The starting design was a 124-residue nanobody set against the helices of a DUF4164 domain-containing protein from Alphaproteobacteria.

Target sequence: MSLSPHDFNLRNHCRSLRTEMAGVRSDLSRLETERSDLRQEWERITSERHDGATGDRLEAIKAEQGRLRGRINVSETLIRQANERLKALTNDWDISGCNRA

Starting nanobody: QVKLEESGGGLVQAGGSLRLSCAASERTLSGYLVAWFRQAPGAEREFVAVISWSSGFSYYADSVKGRFTISRDNAKVTVYLQMNNLKREDTAVYFCAVGRSGPAGLFPEDPDYWGQGTQVTVSS

Predicted starting complex, target first:
């Protein structure tokens, strides 16, 4: 049995979309876990600061808070981009008719 | 242990382009994220872009999105950073890094997973 060029190309397109969507979902899951872990560490070190850290330890805590805020901000940006990509892939999936392919 | 070799840095005029390469010693980077970071003199290291080896999808810092493109060549086990419309604030040492699955995957801390860096200088 031979598929028409259109049907063959559609099957390949849908397979490619399925693969990328799975990868982006996996990336998103990893990013959300990382953000959660970073937020927990932020809470822990912030609590130590409020518990009266002074001197060199306080300066180390401030530096670590700066790094954590930066990493949290990057994780938020990457999560937003992953969600935007997933929306675009889902729209392509629907427009292409991959549910019926 | 992954060995990384960056190349492609140099001096370029504002508005110009450069392409950085990061070649890995391994046969594959399956399961890794490969990222570019940069560090200007007196500044902290800053995330630039990352590509997921498995999905092929790319993620960018907002400051470079639309100007920089990260890509990969599976056969050469190489990651590229195409930098267009370069600005003076893009001047930095650019580092290639690999990350594993889990919380450290996007922001590797171990220097054994970093390249040596390549200087990019954007002049006006």
């Amino acid at each position: 049995m031979s598929l028409s060029p259109h049907d063959f190309n559609l099957r390949n397109h849908c397979r490619s979309l399925r693969t990328e969507m799975a990868g982006v979902r996996s990336d998103l899951s990893r990013l959300e876990t990382e953000r959660s872990d970073l937020r927990q560490e932020w809470e822990r070190i912030t609590s130590e600061r409020h518990d009266g850290a002074t001197g060199d330890r306080l300066e180390a805590i401030k530096a670590e808070q700066g790094r954590l805020r930066g990493r949290i901000n990057v994780s938020e940006t990457l999560i937003r981009q992953a969600n935007e990509r997933l929306k675009a892939l889902t729209n392509d999936w629907d427009i292409s008719g991959c549910n019926r392919a | 242990q992954v060995k990384l070799e960056e190349s492609g840095g140099g001096l370029v005029q504002a508005g110009g382009s450069l392409r950085l390469s990061c070649a890995a010693s391994e046969r594959t980077l399956s399961g890794y994220l490969v990222a570019w970071f940069r560090q200007a003199p007196g500044a902290e290291r800053e995330f630039v872009a990352v590509i997921s080896w498995s999905s092929g999808f790319s993620y960018y810092a907002d400051s470079v999105k639309g100007r920089f493109t990260i890509s990969r060549d599976n056969a050469k086990v190489t990651v590229y950073l195409q930098m267009n419309n370069l600005k003076r604030e893009d001047t930095a040492v650019y580092f290639c890094a690999v990350g594993r699955s889990g919380p450290a995957g996007l922001f590797p801390e171990d220097p054994d997973y970093w390249g040596q860096g390549t200087q990019v200088t954007v002049s006006s």

Numbering runs sequentially along each chain, without an antibody scheme, and residues are the binder's unless marked as the target's. All complexes were modelled, so structures and binding outcomes alike were predictions, never measurements.

In CDR2, S52, S55 and Y59 hydrogen-bonded to target D27, while F57 lay against target V24 and R85. From the framework, F47 covered target V74 and L78, Y60 and K65 met target Q81, and D62 paired with target R80. L33 in CDR1 touched target R30, and F107 and E109 in CDR3 met target R71.

This was our first working design. Each candidate was made from the working design, compared with it, and replaced it only if predicted to bind more tightly.

## Candidate 1

S52K+P103G+L106S was predicted to bind far more weakly. S52 had hydrogen-bonded to target D27, while the CDR3 residues only grazed the target. Lysine may have been too long for that spot, but no reliable complex emerged to separate the substitutions.

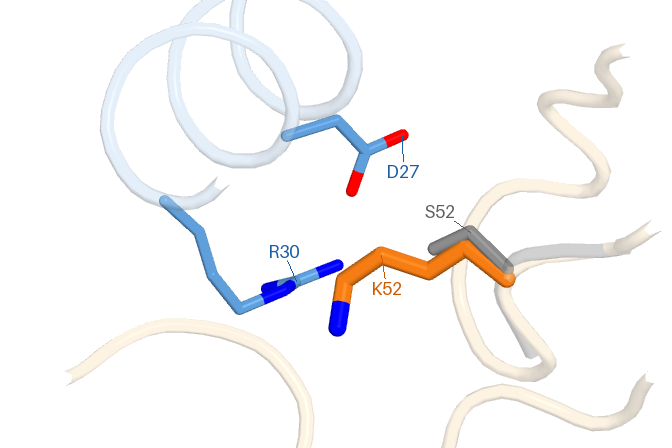
S52K overlaid on the earlier pose near target D27 and R30, with the old side chain gray, the new one orange and target residues blue. Only one of the repeated predictions is pictured each time, with dashes for its possible hydrogen bonds; a bond that most other predictions lack is treated as absent in the text.

## Candidate 2

E109Y left predicted affinity about the same. The salt bridge to target R71 gave way to packing and a backbone hydrogen bond with that arginine, apparently an even trade. We kept the starting design.

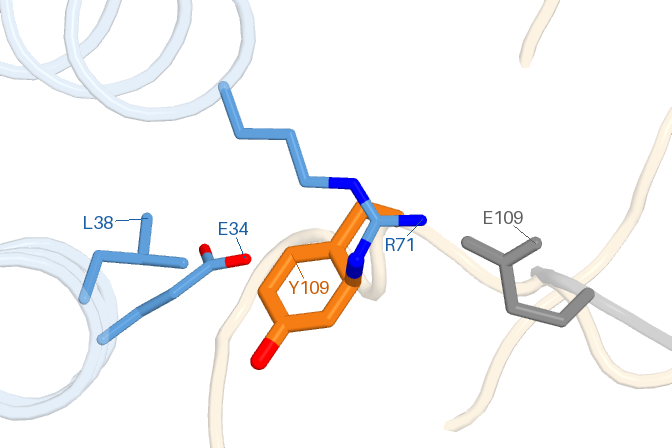
E109Y beside target E34 and R71, with the old binder overlaid on the new pose.

## Candidate 3

With S52N+S101Y+G102R, the modelled interaction got weaker. The substitutions replaced a hydrogen-bond partner of target D27 and small CDR3 residues that skimmed target R30. An arginine there might repel R30, but the pose was too uncertain to tell.

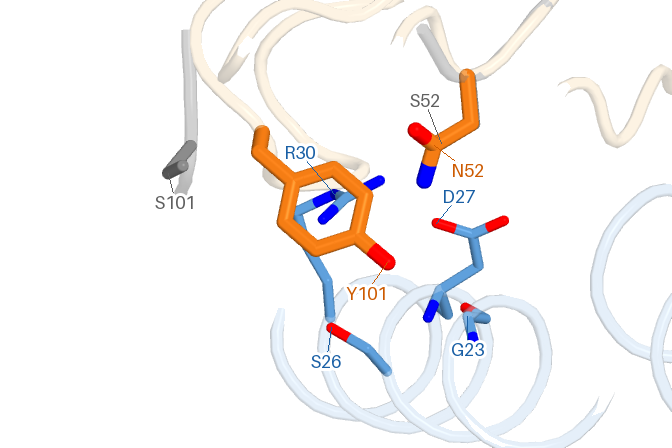
S101Y and S52N overlaid on the earlier pose near target D27 and R30.

## Candidate 4

F57D was expected to reduce affinity sharply, and gave no dependable pose. The CDR2 ring had rested on target V24 and R85. Although aspartate could pair with arginine, losing that nonpolar cover probably mattered more.

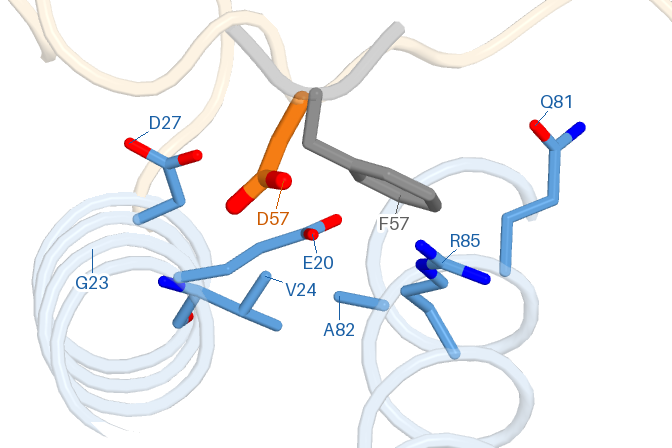
F57D overlaid on the earlier pose near target V24 and R85.

## Candidate 5

S101Y alone was predicted to bind far more tightly. Where serine had brushed target R30, the larger ring lay against target R30 and T33. Y59 lost touch with target L78, but A104 reached target V74, and G31 and L106 gained backbone hydrogen bonds to target R30 and R71 respectively. Tyrosine may have helped seat CDR3, and this became the working design.

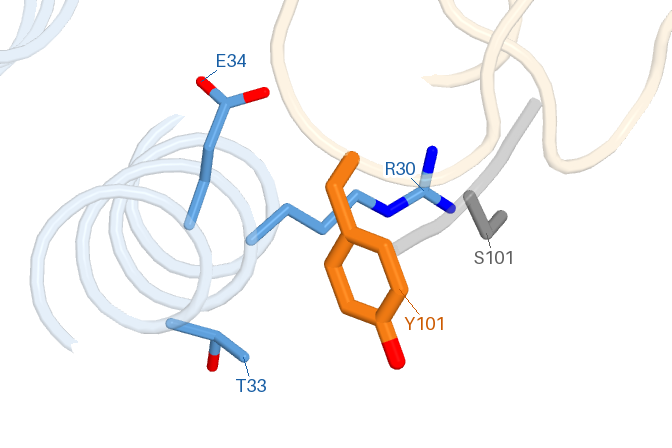
S101Y beside target R30, T33 and E34.

## Candidate 6

For F57Y+L106Y+F107L, the modelled interaction became much weaker. F57 had been covering target E20, V24 and R85, while L106 and F107 engaged target R71. The candidate could not be placed reliably, leaving the cause open.

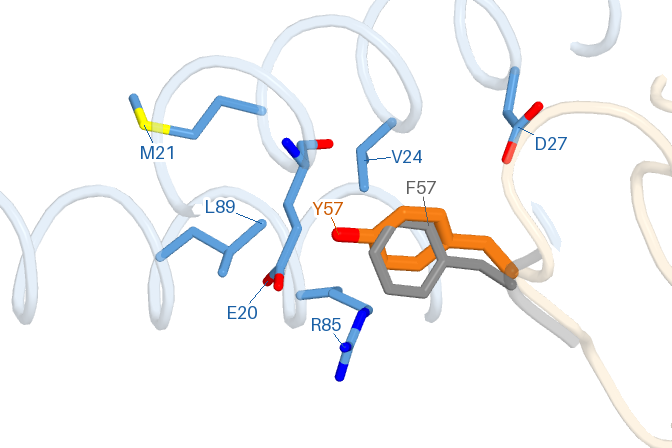
F57Y overlaid on the earlier pose near target E20, V24 and R85.

## Candidate 7

F57Y+L106Y+E109Y was expected to reduce affinity greatly. E109 no longer had a stable contact to lose. The other substitutions were shared with the previous candidate, which made them suspects, but no trustworthy pose was available to check.

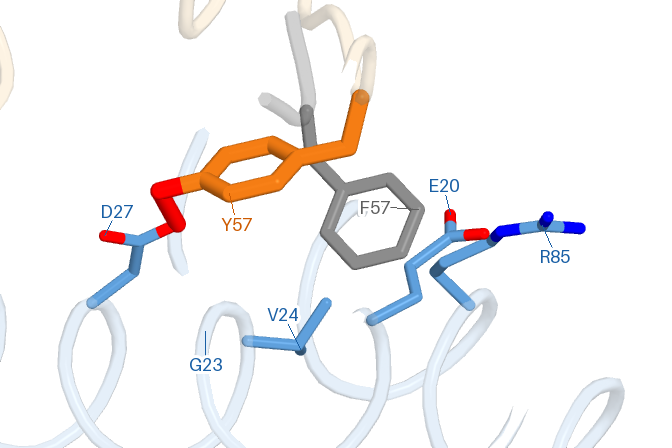
F57Y near target E20, V24 and R85.

## Candidate 8

A104I was predicted to bind more weakly. This CDR3 alanine had nestled against target E34, R71 and V74, with backbone hydrogen bonds to E34 and R71. Isoleucine hardly reached E34, and neighbouring Y101, G102 and P103 lost contacts too, suggesting that its branched bulk displaced the loop.

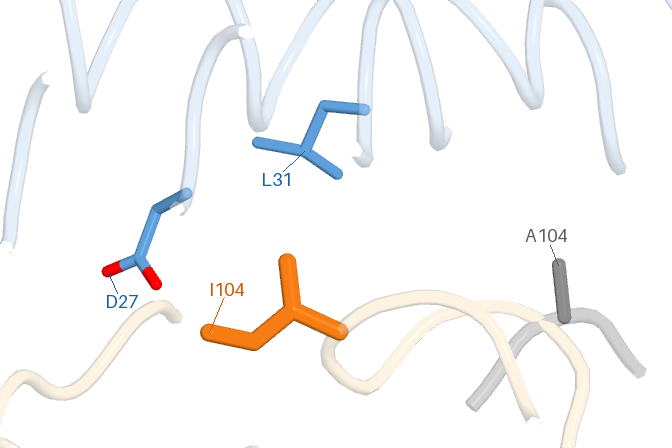
A104I with target D27 and L31, the old binder overlaid on the new pose.

## Candidate 9

E109Y, now alongside Y101, made the modelled interaction far weaker. No convincing pose emerged, and since E109 lacked a steady partner, the contacts did not explain the drop. A previously neutral substitution had behaved differently in a changed loop.

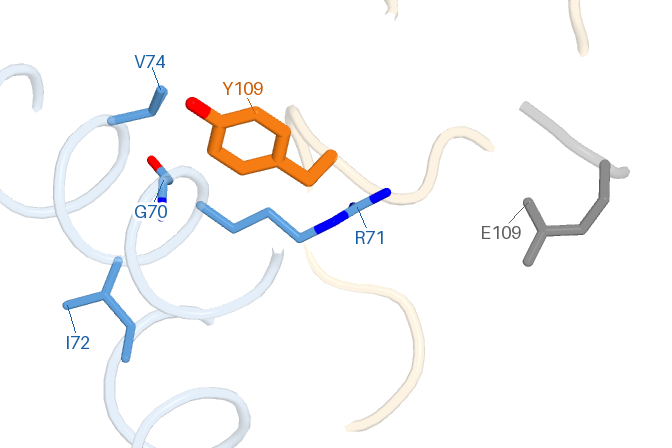
E109Y overlaid on the earlier pose near target R71 and V74.

## Candidate 10

F107L was expected to reduce affinity markedly, and left the pose unresolved. The CDR3 phenylalanine had leaned on target R71. In this arrangement, a flat ring probably suited the arginine better than branched leucine could.

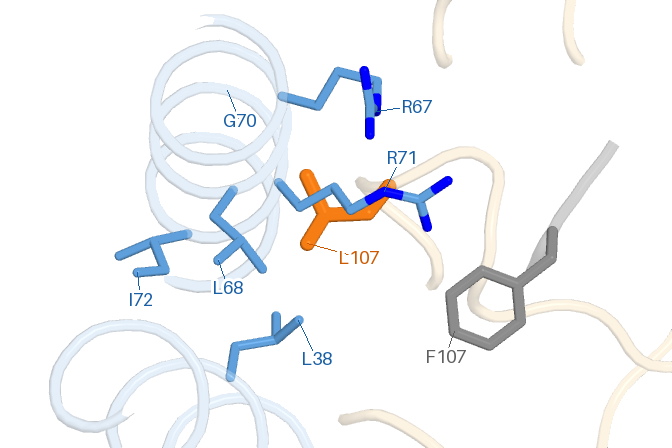
F107L overlaid on the earlier pose near target R67 and R71.

## Candidate 11

G31A+S58L+Y101F was predicted to bind much more weakly. G31 had made a backbone hydrogen bond to target R30, S58 had grazed target Q81, and Y101 had covered target R30 and T33. Without a credible complex, we could not single out the missing hydroxyl or either added bulk.

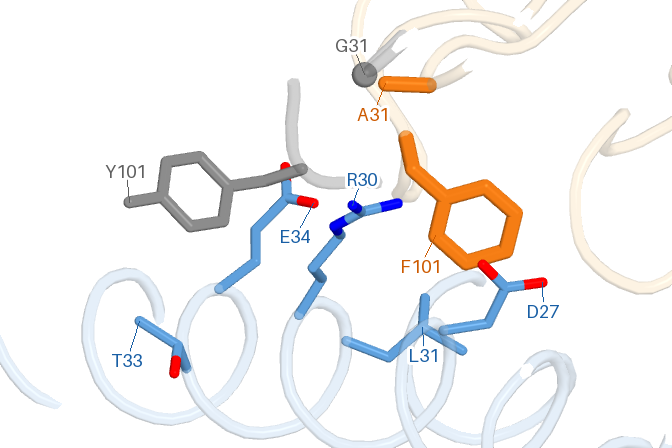
Y101F and G31A near target R30, T33 and E34.

## Candidate 12

With F57Y alone, the modelled interaction got far weaker. Tyrosine preserved the contacts with target E20, V24 and R85, even adding a hydrogen bond to E20. Yet G102 and A104 lost their backbone bonds to target E34, and Y101 left target T33. The local gain may have come at CDR3's expense.

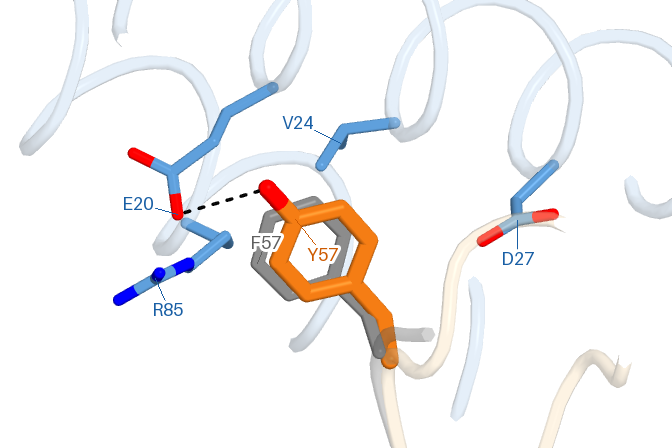
F57Y beside target E20, V24 and R85.

## Candidate 13

F57W+R100Y+G105Y was expected to reduce affinity severely. It enlarged the ring at 57, replaced an arginine just touching target R30, and removed a glycine whose backbone bonded to target E34. Crowding was plausible, though the model gave no firm placement.

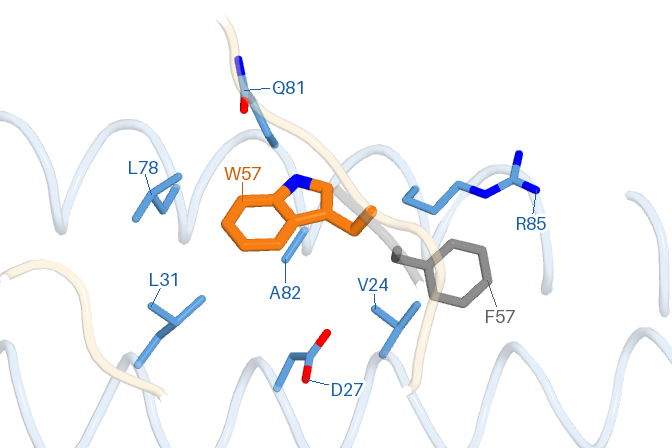
F57W near target V24, L78 and R85.

## Candidate 14

W53R+L106Y+E109Y was predicted to bind more tightly, and became the working design. Y106 spread over target E34, D37 and R71, replacing a backbone bond to R71, while Y109 found target R71 and V74. Position 53 in CDR2 had no persistent contact before or after.

The pose also shifted. Framework E44 paired with target R67, and S54 and S55 met target G23 and V24 respectively, while F57 left target E20 and V24 and G31 lost its bond to target R30. The new geometry may explain why tyrosines from Candidate 7 now fitted, but no substitution could take sole credit.

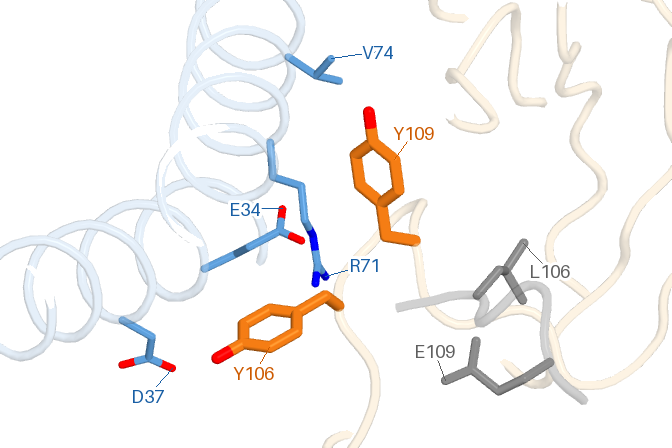
L106Y and E109Y beside target E34, D37, R71 and V74, with the old binder overlaid on the new pose.

## Candidate 15

Y109D weakened the modelled interaction. Aspartate formed a salt bridge with target R71 but gave up the ring's packing against target R71 and V74. Although K65 gained target E84, E44 lost target R67 and D62 lost its bond to target T77. In this pose, ring coverage seemed more useful than charge.

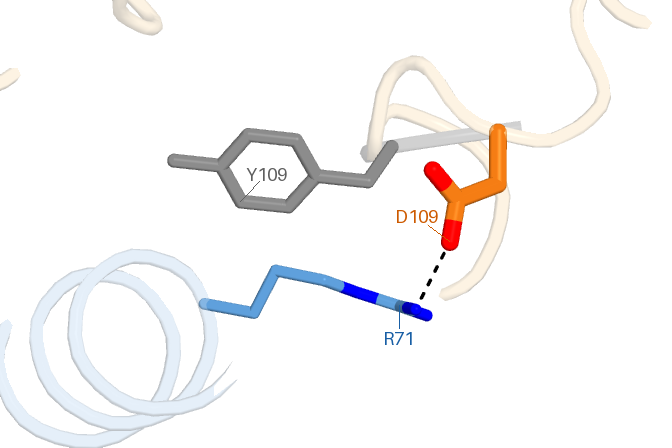
Y109D beside target R71, with the old binder overlaid on the new pose.

## Candidate 16

S55G was predicted to bind far more weakly, with no well-defined complex. Serine had fitted against target G23 and V24 while hydrogen-bonding to target D27. Glycine removed the hydroxyl and may also have loosened CDR2.

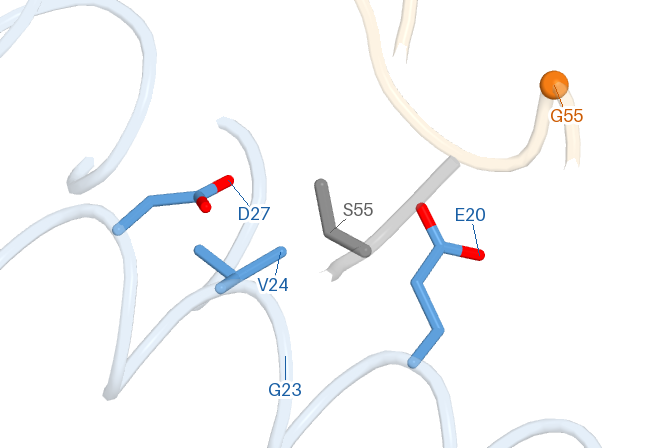
S55G overlaid on the earlier pose near target G23, V24 and D27.

## Candidate 17

L33D was expected to enhance affinity. The CDR1 leucine no longer made a lasting contact, whereas aspartate formed a salt bridge with target R30. D110 also paired with target R71. An idle nonpolar residue had apparently become a useful counter-charge, and we carried this forward as the working design.

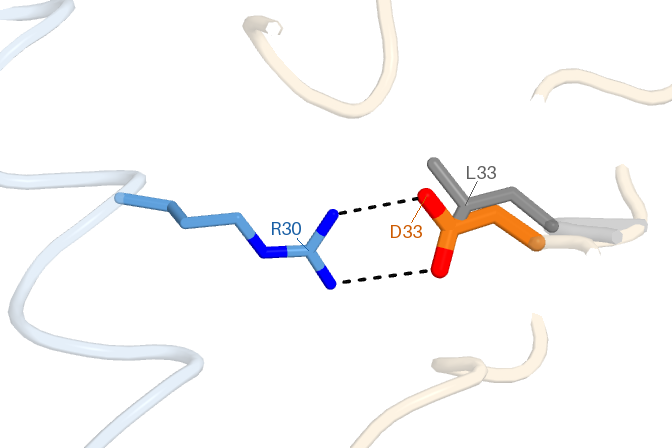
L33D beside target R30.

## Candidate 18

S54Y+F107S+Y109F left the modelled interaction essentially unchanged. Y54 extended from target G23 to S26 and R30, and F109 still covered target R71 and V74. S107 traded packing against target R30 and L31 for a hydrogen bond to target E34, while Y106 moved from target E34 and D37 to R30. Gains and losses seemed to cancel, so the working design stayed.

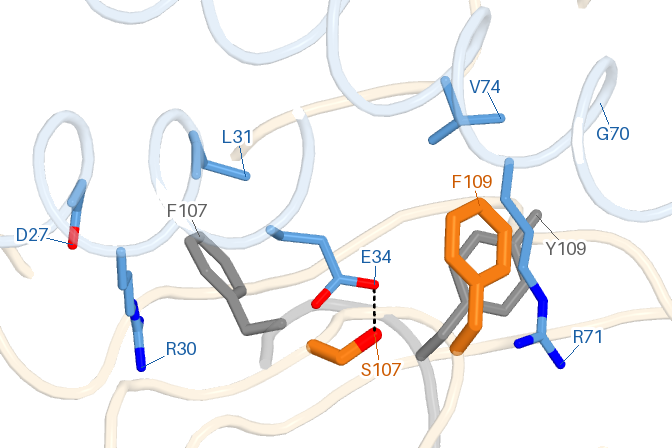
Y109F and F107S near target R30, E34, R71 and V74.

## Candidate 19

S54D+S55M+Y59W was predicted to bind much more weakly. W59 kept its hydrogen bond to target D27 and additionally reached target V24 and R85. However, D54 lost target G23, M55 lacked serine's bond to target D27, and D62 and P108 left target T77 and L78 respectively. Losing the serine hydroxyl was a possible cause, consistent with S55G, but was not isolated here.

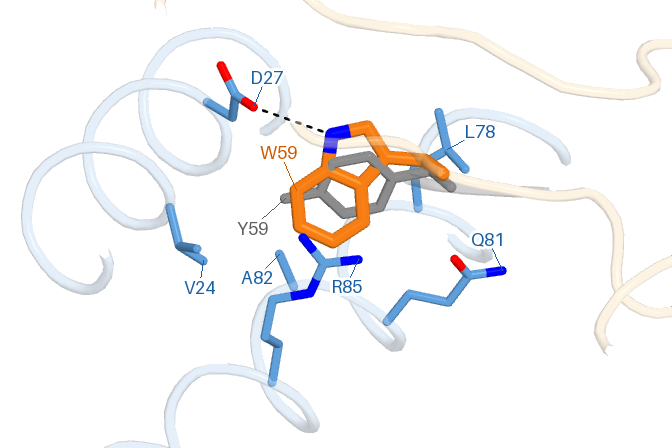
Y59W beside target V24, D27, L78 and R85.

## What the predictions favor

The best design was Candidate 17, carrying L33D+W53R+S101Y+L106Y+E109Y. It had a confidently modelled interface and was predicted to bind far more tightly than the start.

Final nanobody: QVKLEESGGGLVQAGGSLRLSCAASERTLSGYDVAWFRQAPGAEREFVAVISRSSGFSYYADSVKGRFTISRDNAKVTVYLQMNNLKREDTAVYFCAVGRYGPAGYFPYDPDYWGQGTQVTVSS

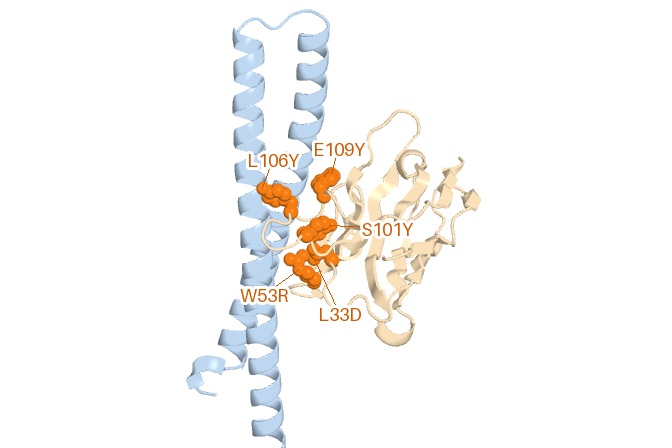
The final complex, with the target pale blue, the binder pale orange and side chains differing from the start as orange spheres.

The predictions favored hydroxyl-bearing S52, S55 and Y59 around target D27, and phenylalanine at 57 against target R85. Acidic side chains met the target's arginines: D33 with R30, E44 with R67, D62 with R80 and D110 with R71. Only the aspartate at 33 was tested as a lone addition, and R53 sat near target R30 as an unresolved like charge.

Rings covered much of the remaining surface: F47 at target V74 and L78, Y106 at target E34 and D37, and tyrosine or perhaps phenylalanine at 109 over target R71 and V74. Y101 brought a large predicted gain, though it was not among the final design's main contacts.

The models argued against aspartate or tyrosine at 57, glycine at 55, aspartate at 109 and, in the earlier pose, isoleucine at 104 or leucine at 107. Above all, they favored side chains that suited the current pose and whose new contacts did not cost the neighbouring loops their hold on the target.